Target, a nucleoside/nucleotide kinase family protein from Mycolicibacterium doricum: MGVPDHIGGASPEAMTADEALHMVTEETHALLDAGPGRVIVGITGPPGTGKSTFARRIVQQVGPVASYVPMDGFHLASTQLDRLARRARKGAPDTFDVDGYRATLRRIIEDHGLREVYVPDFDRAIEEPVAACRVVPADARLVVTEGNYLGVWDGVLALLDRLYYLDSEHAVRRARLVARHVTGGRTDADARHWVDTVDEANANLIAGIRDRCDRILHIVARQCGSYGG

Starting design, an 83-residue minibinder: SEEIEEAFELAEYIKENPEELAKDKEFFEELIDIIAKVKSYFKENPGEDIKRLFSILFDAHDDIMFYYYLFADDDDDDDDDDD

This is the structural model for those sequences.
């Protein structure tokens, strides 16, 4: 009795971060136990929901059989964004190498037990993609991949065993995004402007695909448990 | 520099304890300052070690932010308790 690949039409489930991590880890173990094949779990959602942290925590909890593949490594390099006149919208769906992402996921599926697969990552210091920064070992049983557009781009959903939509309150997402852009080097004013225009436009597009995800995980603050102990 | 070496040690510590460290607002603000200094240093002194440090600290900041803004909803401004 395997876990369904994709349910679709899920309603949002409010839960704490720890509850969400536990649930996804348990469902991932169920998928791994259902057979010897490689499992690919996707985490998607609007910018500022903590997708990368969530994905890395799942990998950590599952352990050495798990590998992490970020979508952000498939950004088009700045040279290509300039050629296409898309630099001002860096991070939008058409500023990525989508065909490369799909091809890499197919290789990850096909090469299980045969060879390792190198994957790119995004280098925050130079703000460029860098090839072959990460590896999926030949014997990895789990790949967790995350990014804004896993449910938006045609042909990606079919390559995933599960797709989770991660969400949080708008104010929380906005605050994280502003802080992240400031940490990345923007002034506070520029960060707020970028978040309220570019990031928000992308978030609206991403919200349109929630119905394609197997679960919608709406992360909320812990209650009363802050005094537990 | 010495601050850079301290930042590597800090990054390793954060990886182990992001949720607990997110409860400490003063620590969170200090981390932002450290990251800004590392980025400024990298711009003037490019190198693989500094680039790696910035990437690690950026990820550590993201890890803390995952929890921090969830706790910040409990942070009612005490409107004038400053001494």

The target site combined helical surfaces (around Ala17, Thr53 to Arg57, and Val172 to Gly184) with largely loop segments at Asp123 to Ile126 and Ile219 to Arg222. It was rich in arginine, interspersed with small and nonpolar residues. The binder faced it mainly through helices 3 and 4. All structures and binding outcomes here were computed, not measured.

## Candidate 1

Against the starting design, I35L+K51W+D62Y lost heavily on predicted affinity. Binder Ile35 had rested on target Thr183, while Lys51 and Asp62 had formed salt bridges with target Asp123 and Arg180. The variant could not be placed reliably on the target. Replacing paired charges with bulky rings was a plausible cause, although no mutation was tested alone.

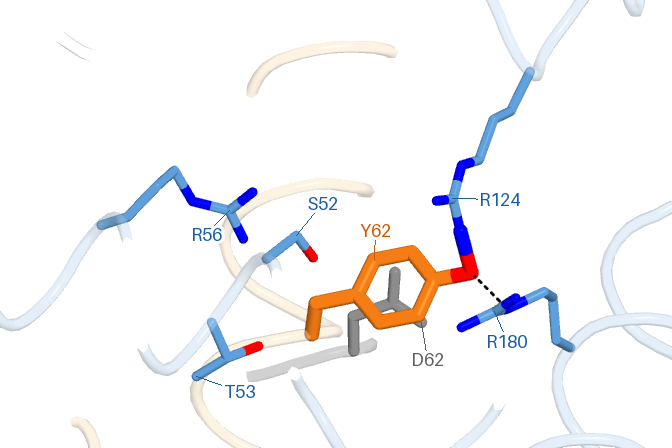
D62Y near target Thr53, Arg56, Arg124 and Arg180, with the old side chain gray, the new one orange and target residues blue. Each close-up shows one of several predicted models, with close polar atoms joined by dashes; the text goes by what most predictions agree on, which may be fewer bonds.

## Candidate 2

Predicted binding under K51Q+H61N+Y67W was severely impaired, and no dependable pose emerged. Gln51 lacked the charge that had paired with target Asp123, Asn61 shortened a side chain touching target Thr183, and Trp67 replaced a tyrosine hydrogen-bonded to target Arg57. Their separate contributions were unresolved.

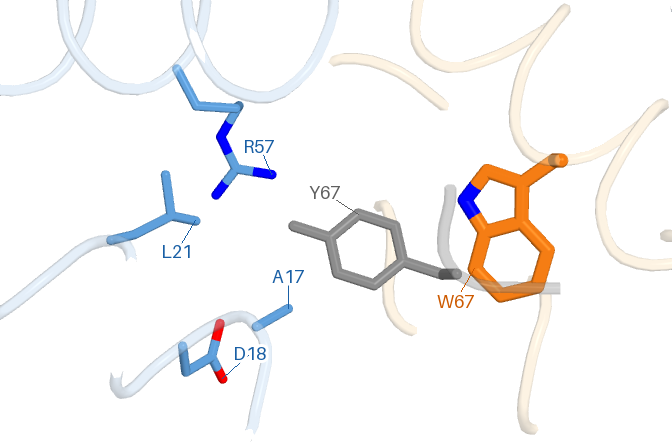
Y67W, with the variant laid onto the earlier pose, near target Ala17, Asp18, Leu21 and Arg57.

## Candidate 3

Under P18M+F58M+M65D, the modelled interface became weaker. Binder Phe58 had lain against target Arg124, Arg180 and Thr183, but Met58 reached only Arg124. Asp65 gained a salt bridge to target Arg176 while giving up methionine's packing on Ala179 and Arg180. Binder Asp62 switched its salt bridge from Arg180 to Arg124, and Met18 made no lasting contact. The reduced engagement around Arg180 may have outweighed the new charge pairs.

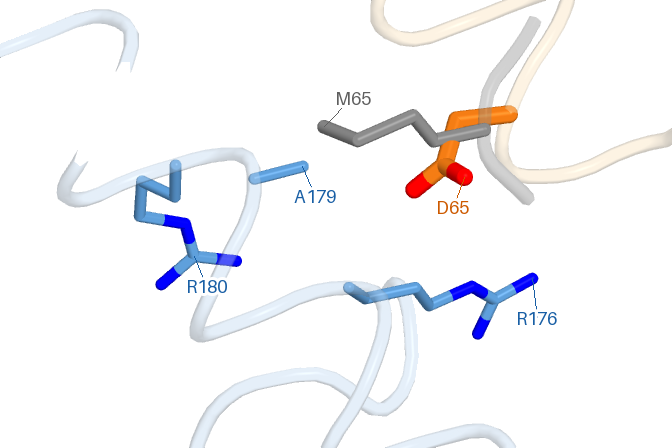
M65D beside target Arg176, Ala179 and Arg180.

## Candidate 4

F66L fell far behind the starting design in predicted affinity. The Phe66 ring in helix 4 had sat against target Ala17, Gly50 and Thr53, with a backbone hydrogen bond to Arg176. With leucine, the binder had no well-defined placement. Since both residues are hydrophobic, the ring's size and flat shape probably mattered against these small target residues.

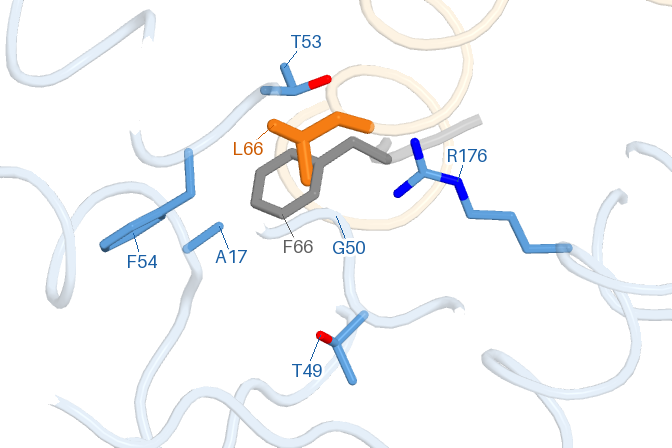
F66L among target Ala17, Gly50, Thr53 and Arg176.

## Candidate 5

Computed binding under Y69L was impaired. Binder Tyr69 had extended along target Ala175, Arg176 and Ala179, whereas leucine no longer reached Ala179. Binder Phe58 and Met65 also lost contact with Arg180, suggesting that the larger ring helped seat helix 4 against this target helix.

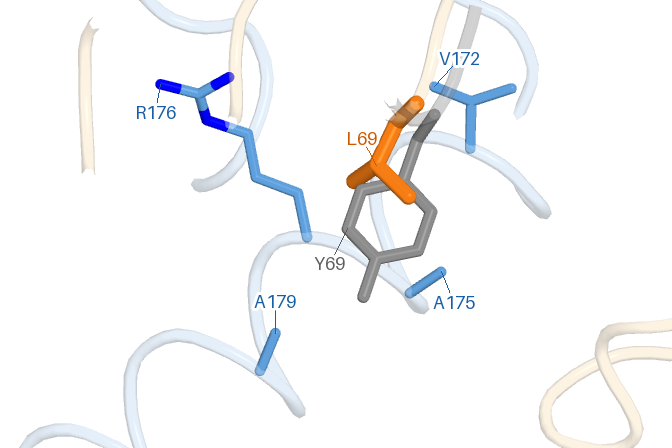
Y69L beside target Val172, Ala175, Arg176 and Ala179.

## Candidate 6

Under I35V, the predicted interface became neither stronger nor weaker. Valine in helix 3 touched target Thr183 as isoleucine had, so the extra carbon appeared dispensable.

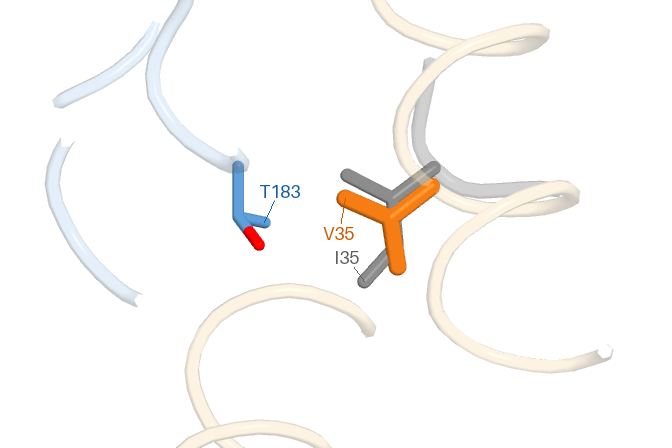
I35V next to target Thr183.

## Candidate 7

F58Y roughly tied with the starting design on predicted affinity. The ring still lay against target Arg124 and Arg180, although contact with Thr183 lapsed, as did the salt bridge from binder Lys39 to target Glu127. The added hydroxyl found no hydrogen-bond partner on the target.

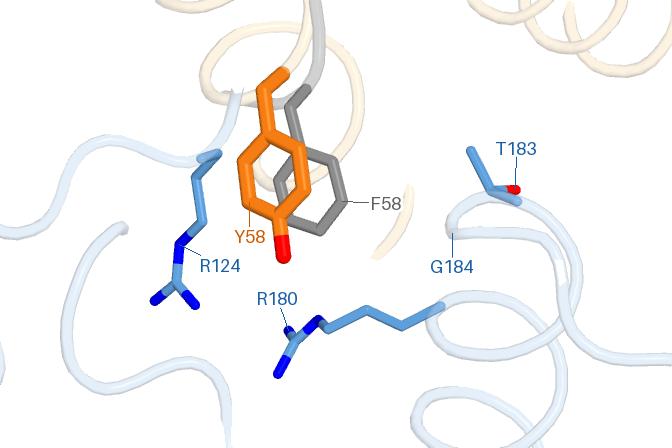
F58Y among target Arg124, Arg180, Thr183 and Gly184.

## Candidate 8

Predicted binding under S55N was greatly improved. Ser55 in helix 4 had only grazed target Asp123 and Arg124. Asparagine packed against Asp123 and hydrogen-bonded to both that residue and the Arg124 backbone. Its longer side chain, with an amide able to donate and accept hydrogen bonds, apparently bridged a gap that serine could not. Binder Asp59 also gained a backbone hydrogen bond to target Arg56, while the Lys39 salt bridge to Glu127 was lost. This variant became the best design so far.

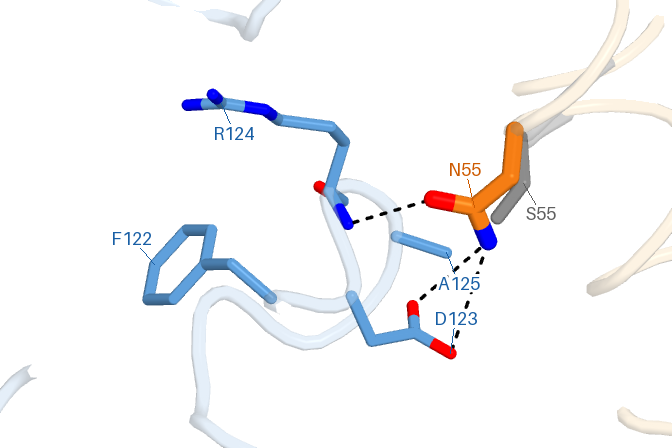
S55N beside target Phe122, Asp123, Arg124 and Ala125.

## Candidate 9

Under F54Y, the modelled interface stayed about as strong as in the S55N design. Tyrosine kept phenylalanine's packing on target Arg124 and Ala125 and added no hydrogen bond to the target. The shared ring seemed to be what this position contributed.

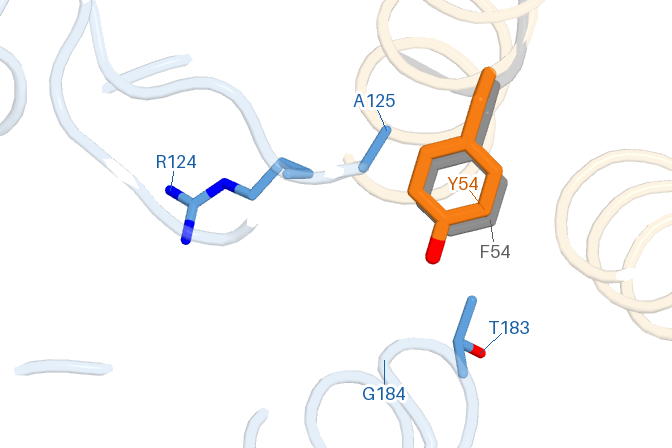
F54Y near target Arg124, Ala125, Thr183 and Gly184.

## Candidate 10

Against the best design so far, Y67M+Y69K+L70E lost heavily on predicted affinity. Met67 traded a hydrogen bond to target Arg57 for packing on Ala17 and Arg57. Lys69 held none of tyrosine's contacts, perhaps disfavored beside target Arg176. Leu70 had covered target Ile219, Val220 and Ala221, but glutamate touched only Ala221. The binder shifted, and Asn55 stopped packing on target Asp123. Charged residues probably suited these largely nonpolar contacts poorly, though the mutations were not separated.

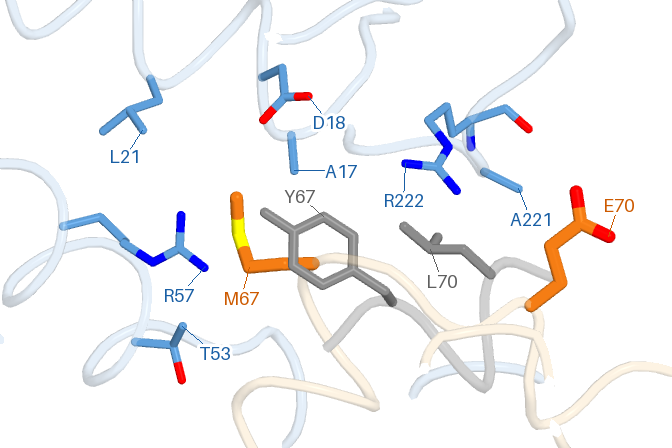
L70E and Y67M near target Ala17, Arg57, Ala221 and Arg222.

## Candidate 11

Computed binding under K51R was preserved. Arginine reproduced lysine's packing and salt bridge with target Asp123, consistent with either positive side chain serving here.

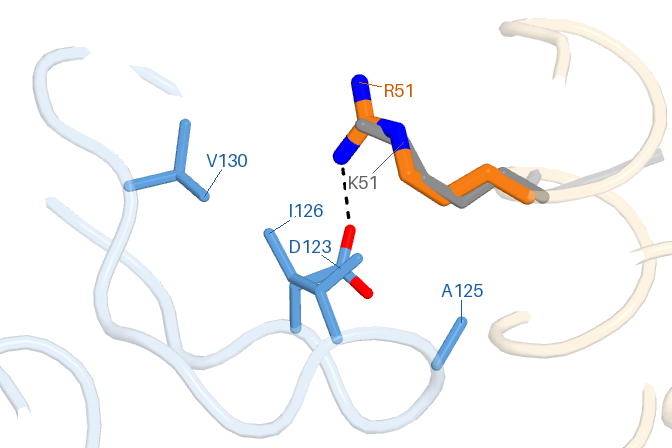
K51R near target Asp123, Ala125 and Ile126.

## Candidate 12

Under M65L, the predicted interface showed little change in strength. Leucine retained the backbone hydrogen bond to target Arg176 and the packing on Ala179 and Arg180. It no longer packed on Arg176, and binder Phe58 lost contact with Arg180, at no evident cost.

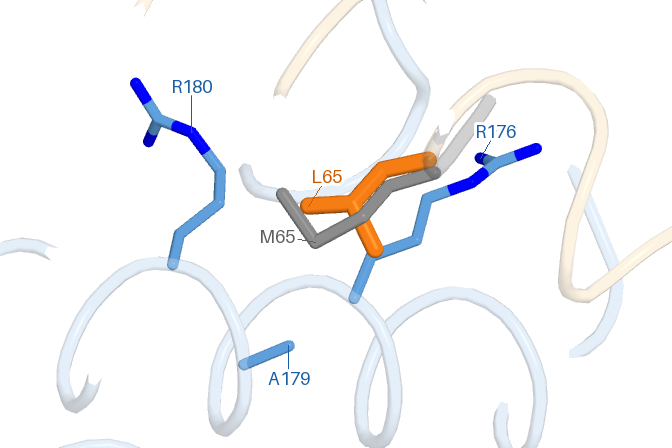
M65L beside target Arg176, Ala179 and Arg180.

## Candidate 13

K39R+D59E+M65S beat the best design so far on predicted affinity. In helix 3, Arg39 hydrogen-bonded to the backbone of target Thr183, where lysine had used Gly184, and it also lay against Gly185. Glu59 kept the packing and salt bridge with target Arg56 but not the backbone hydrogen bond. Ser65 shed methionine's packing and retained the backbone hydrogen bond to target Arg176, while binder Leu70 gained contact with target Val172.

A small residue at 65 may have let helix 4 settle differently, or the longer side chains at 39 and 59 may have fitted better. No mutation could be credited alone, and all three were carried forward with S55N.

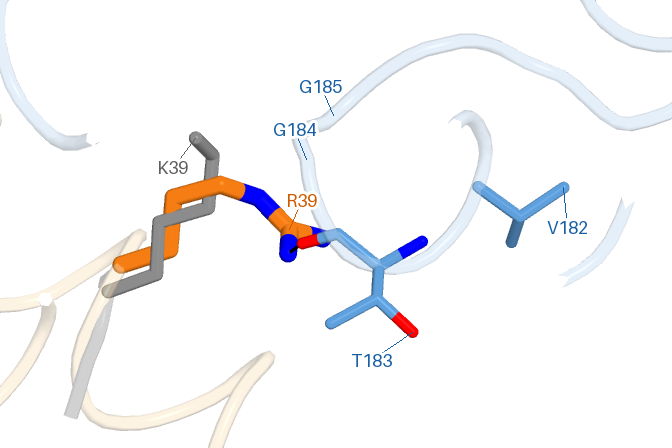
K39R beside target Val182, Thr183, Gly184 and Gly185.

## Candidate 14

Predicted binding under D79E was essentially unchanged from candidate 13. Neither acidic residue at this helix 5 position made sustained contact with the target.

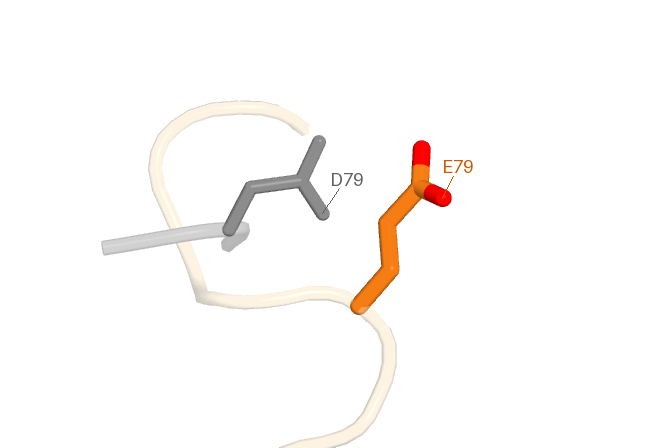
D79E, with the old binder laid onto the new pose and no target residue close enough to be drawn.

## Candidate 15

Under A36I, the modelled interface became neither stronger nor weaker. Position 36 in helix 3 stayed out of steady contact, but nearby interactions rearranged. Binder Ile32 replaced Ile35 against target Thr183, Arg39 moved its hydrogen bond to the Gly184 backbone, and His61 lost its hydrogen bond to Thr183. This edge of the site appeared to accept alternative arrangements.

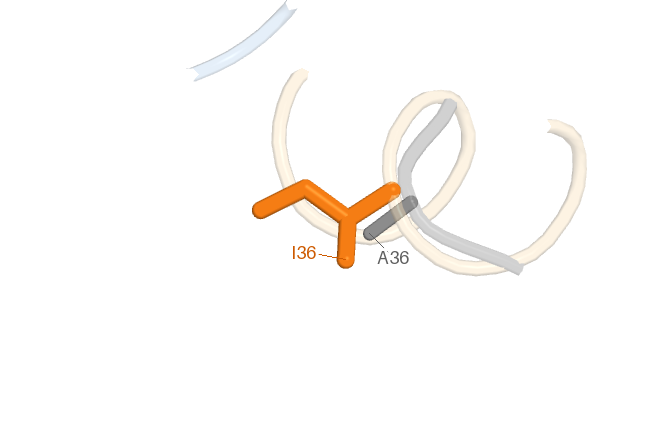
A36I, with no target residue close enough to be drawn.

## Candidate 16

Against the best design so far, F42Y+K51Y+D63K lost on predicted affinity. Tyr42 gained a hydrogen bond to the backbone of target Ala125 but left Ile126. Tyr51 packed on Ala125 and Ile126 and gave up the Asp123 salt bridge. Asp63 had hydrogen-bonded to target Thr53 and paired with Arg56, whereas lysine only brushed Thr53. The lost salt bridges, and a positive charge placed near Arg56, were likely contributors.

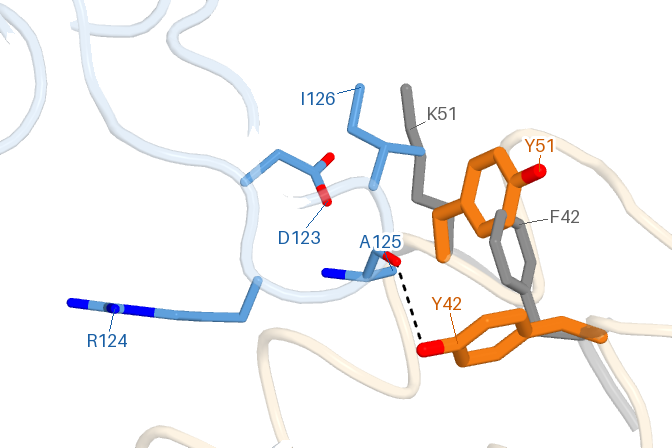
K51Y and F42Y near target Asp123, Arg124, Ala125 and Ile126.

## Candidate 17

Computed binding under R39Y+F58S+D63L was impaired. Tyr39 exchanged the hydrogen bond to target Thr183 for one to Glu127 and packed on Ala125, Gly184 and Gly185. However, Ser58 scarcely reached target Arg124, where phenylalanine had spanned Arg124, Arg180, Thr183 and Gly184. Leu63 lost aspartate's polar contacts with target Thr53 and Arg56, and binder Asn55 moved its hydrogen bond from the Arg124 backbone to that of Ala125. These losses along helix 4 probably outweighed any benefit at 39.

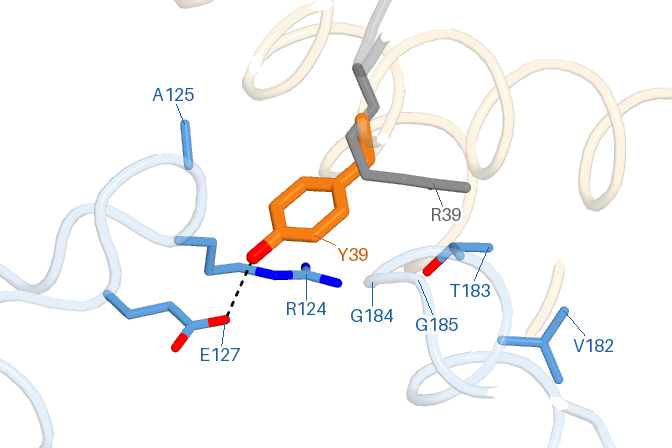
R39Y near target Ala125, Glu127, Thr183, Gly184 and Gly185.

## The resulting design

Candidate 13 was the best overall. It differed from the start by K39R+S55N+D59E+M65S and had a confidently modelled interface with far better predicted binding.

Final sequence: SEEIEEAFELAEYIKENPEELAKDKEFFEELIDIIAKVRSYFKENPGEDIKRLFNILFEAHDDISFYYYLFADDDDDDDDDDD

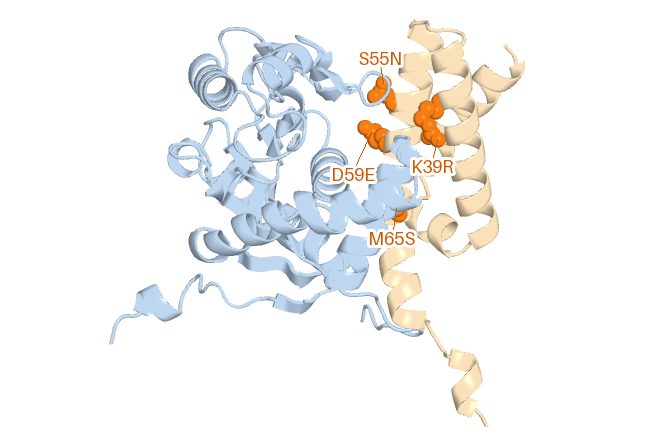
The final complex, with the target pale blue, the binder pale orange and side chains that differ from the start as orange spheres.

## What the predictions favored

Helix 4 carried most of the interface. Single mutations gave the clearest guidance: the predictions favored asparagine at binder position 55 for hydrogen bonding to target Asp123 and Arg124, phenylalanine at 66 against Ala17, Gly50 and Thr53, and tyrosine at 69 along Ala175 to Ala179. Phenylalanine and tyrosine served about equally at 54 and 58.

Evidence from combined mutations was less direct. It favored a positive residue at binder position 51 facing target Asp123, acidic residues at 59, 62 and 63 facing Arg56 and Arg180, and a nonpolar residue at 70 against Ile219 to Ala221. Arg39, Glu59 and Ser65 were favored as a set, and position 65 did not appear to need a large side chain. The substitutions tested singly at 35, 36 and 79 made little difference.

The changes to avoid, by these predictions, were leucine in place of the rings at 66 and 69 and, more tentatively, loss of the ring at 58, removal of the charges at 51, 62 and 63, and introduction of charges at 69 and 70.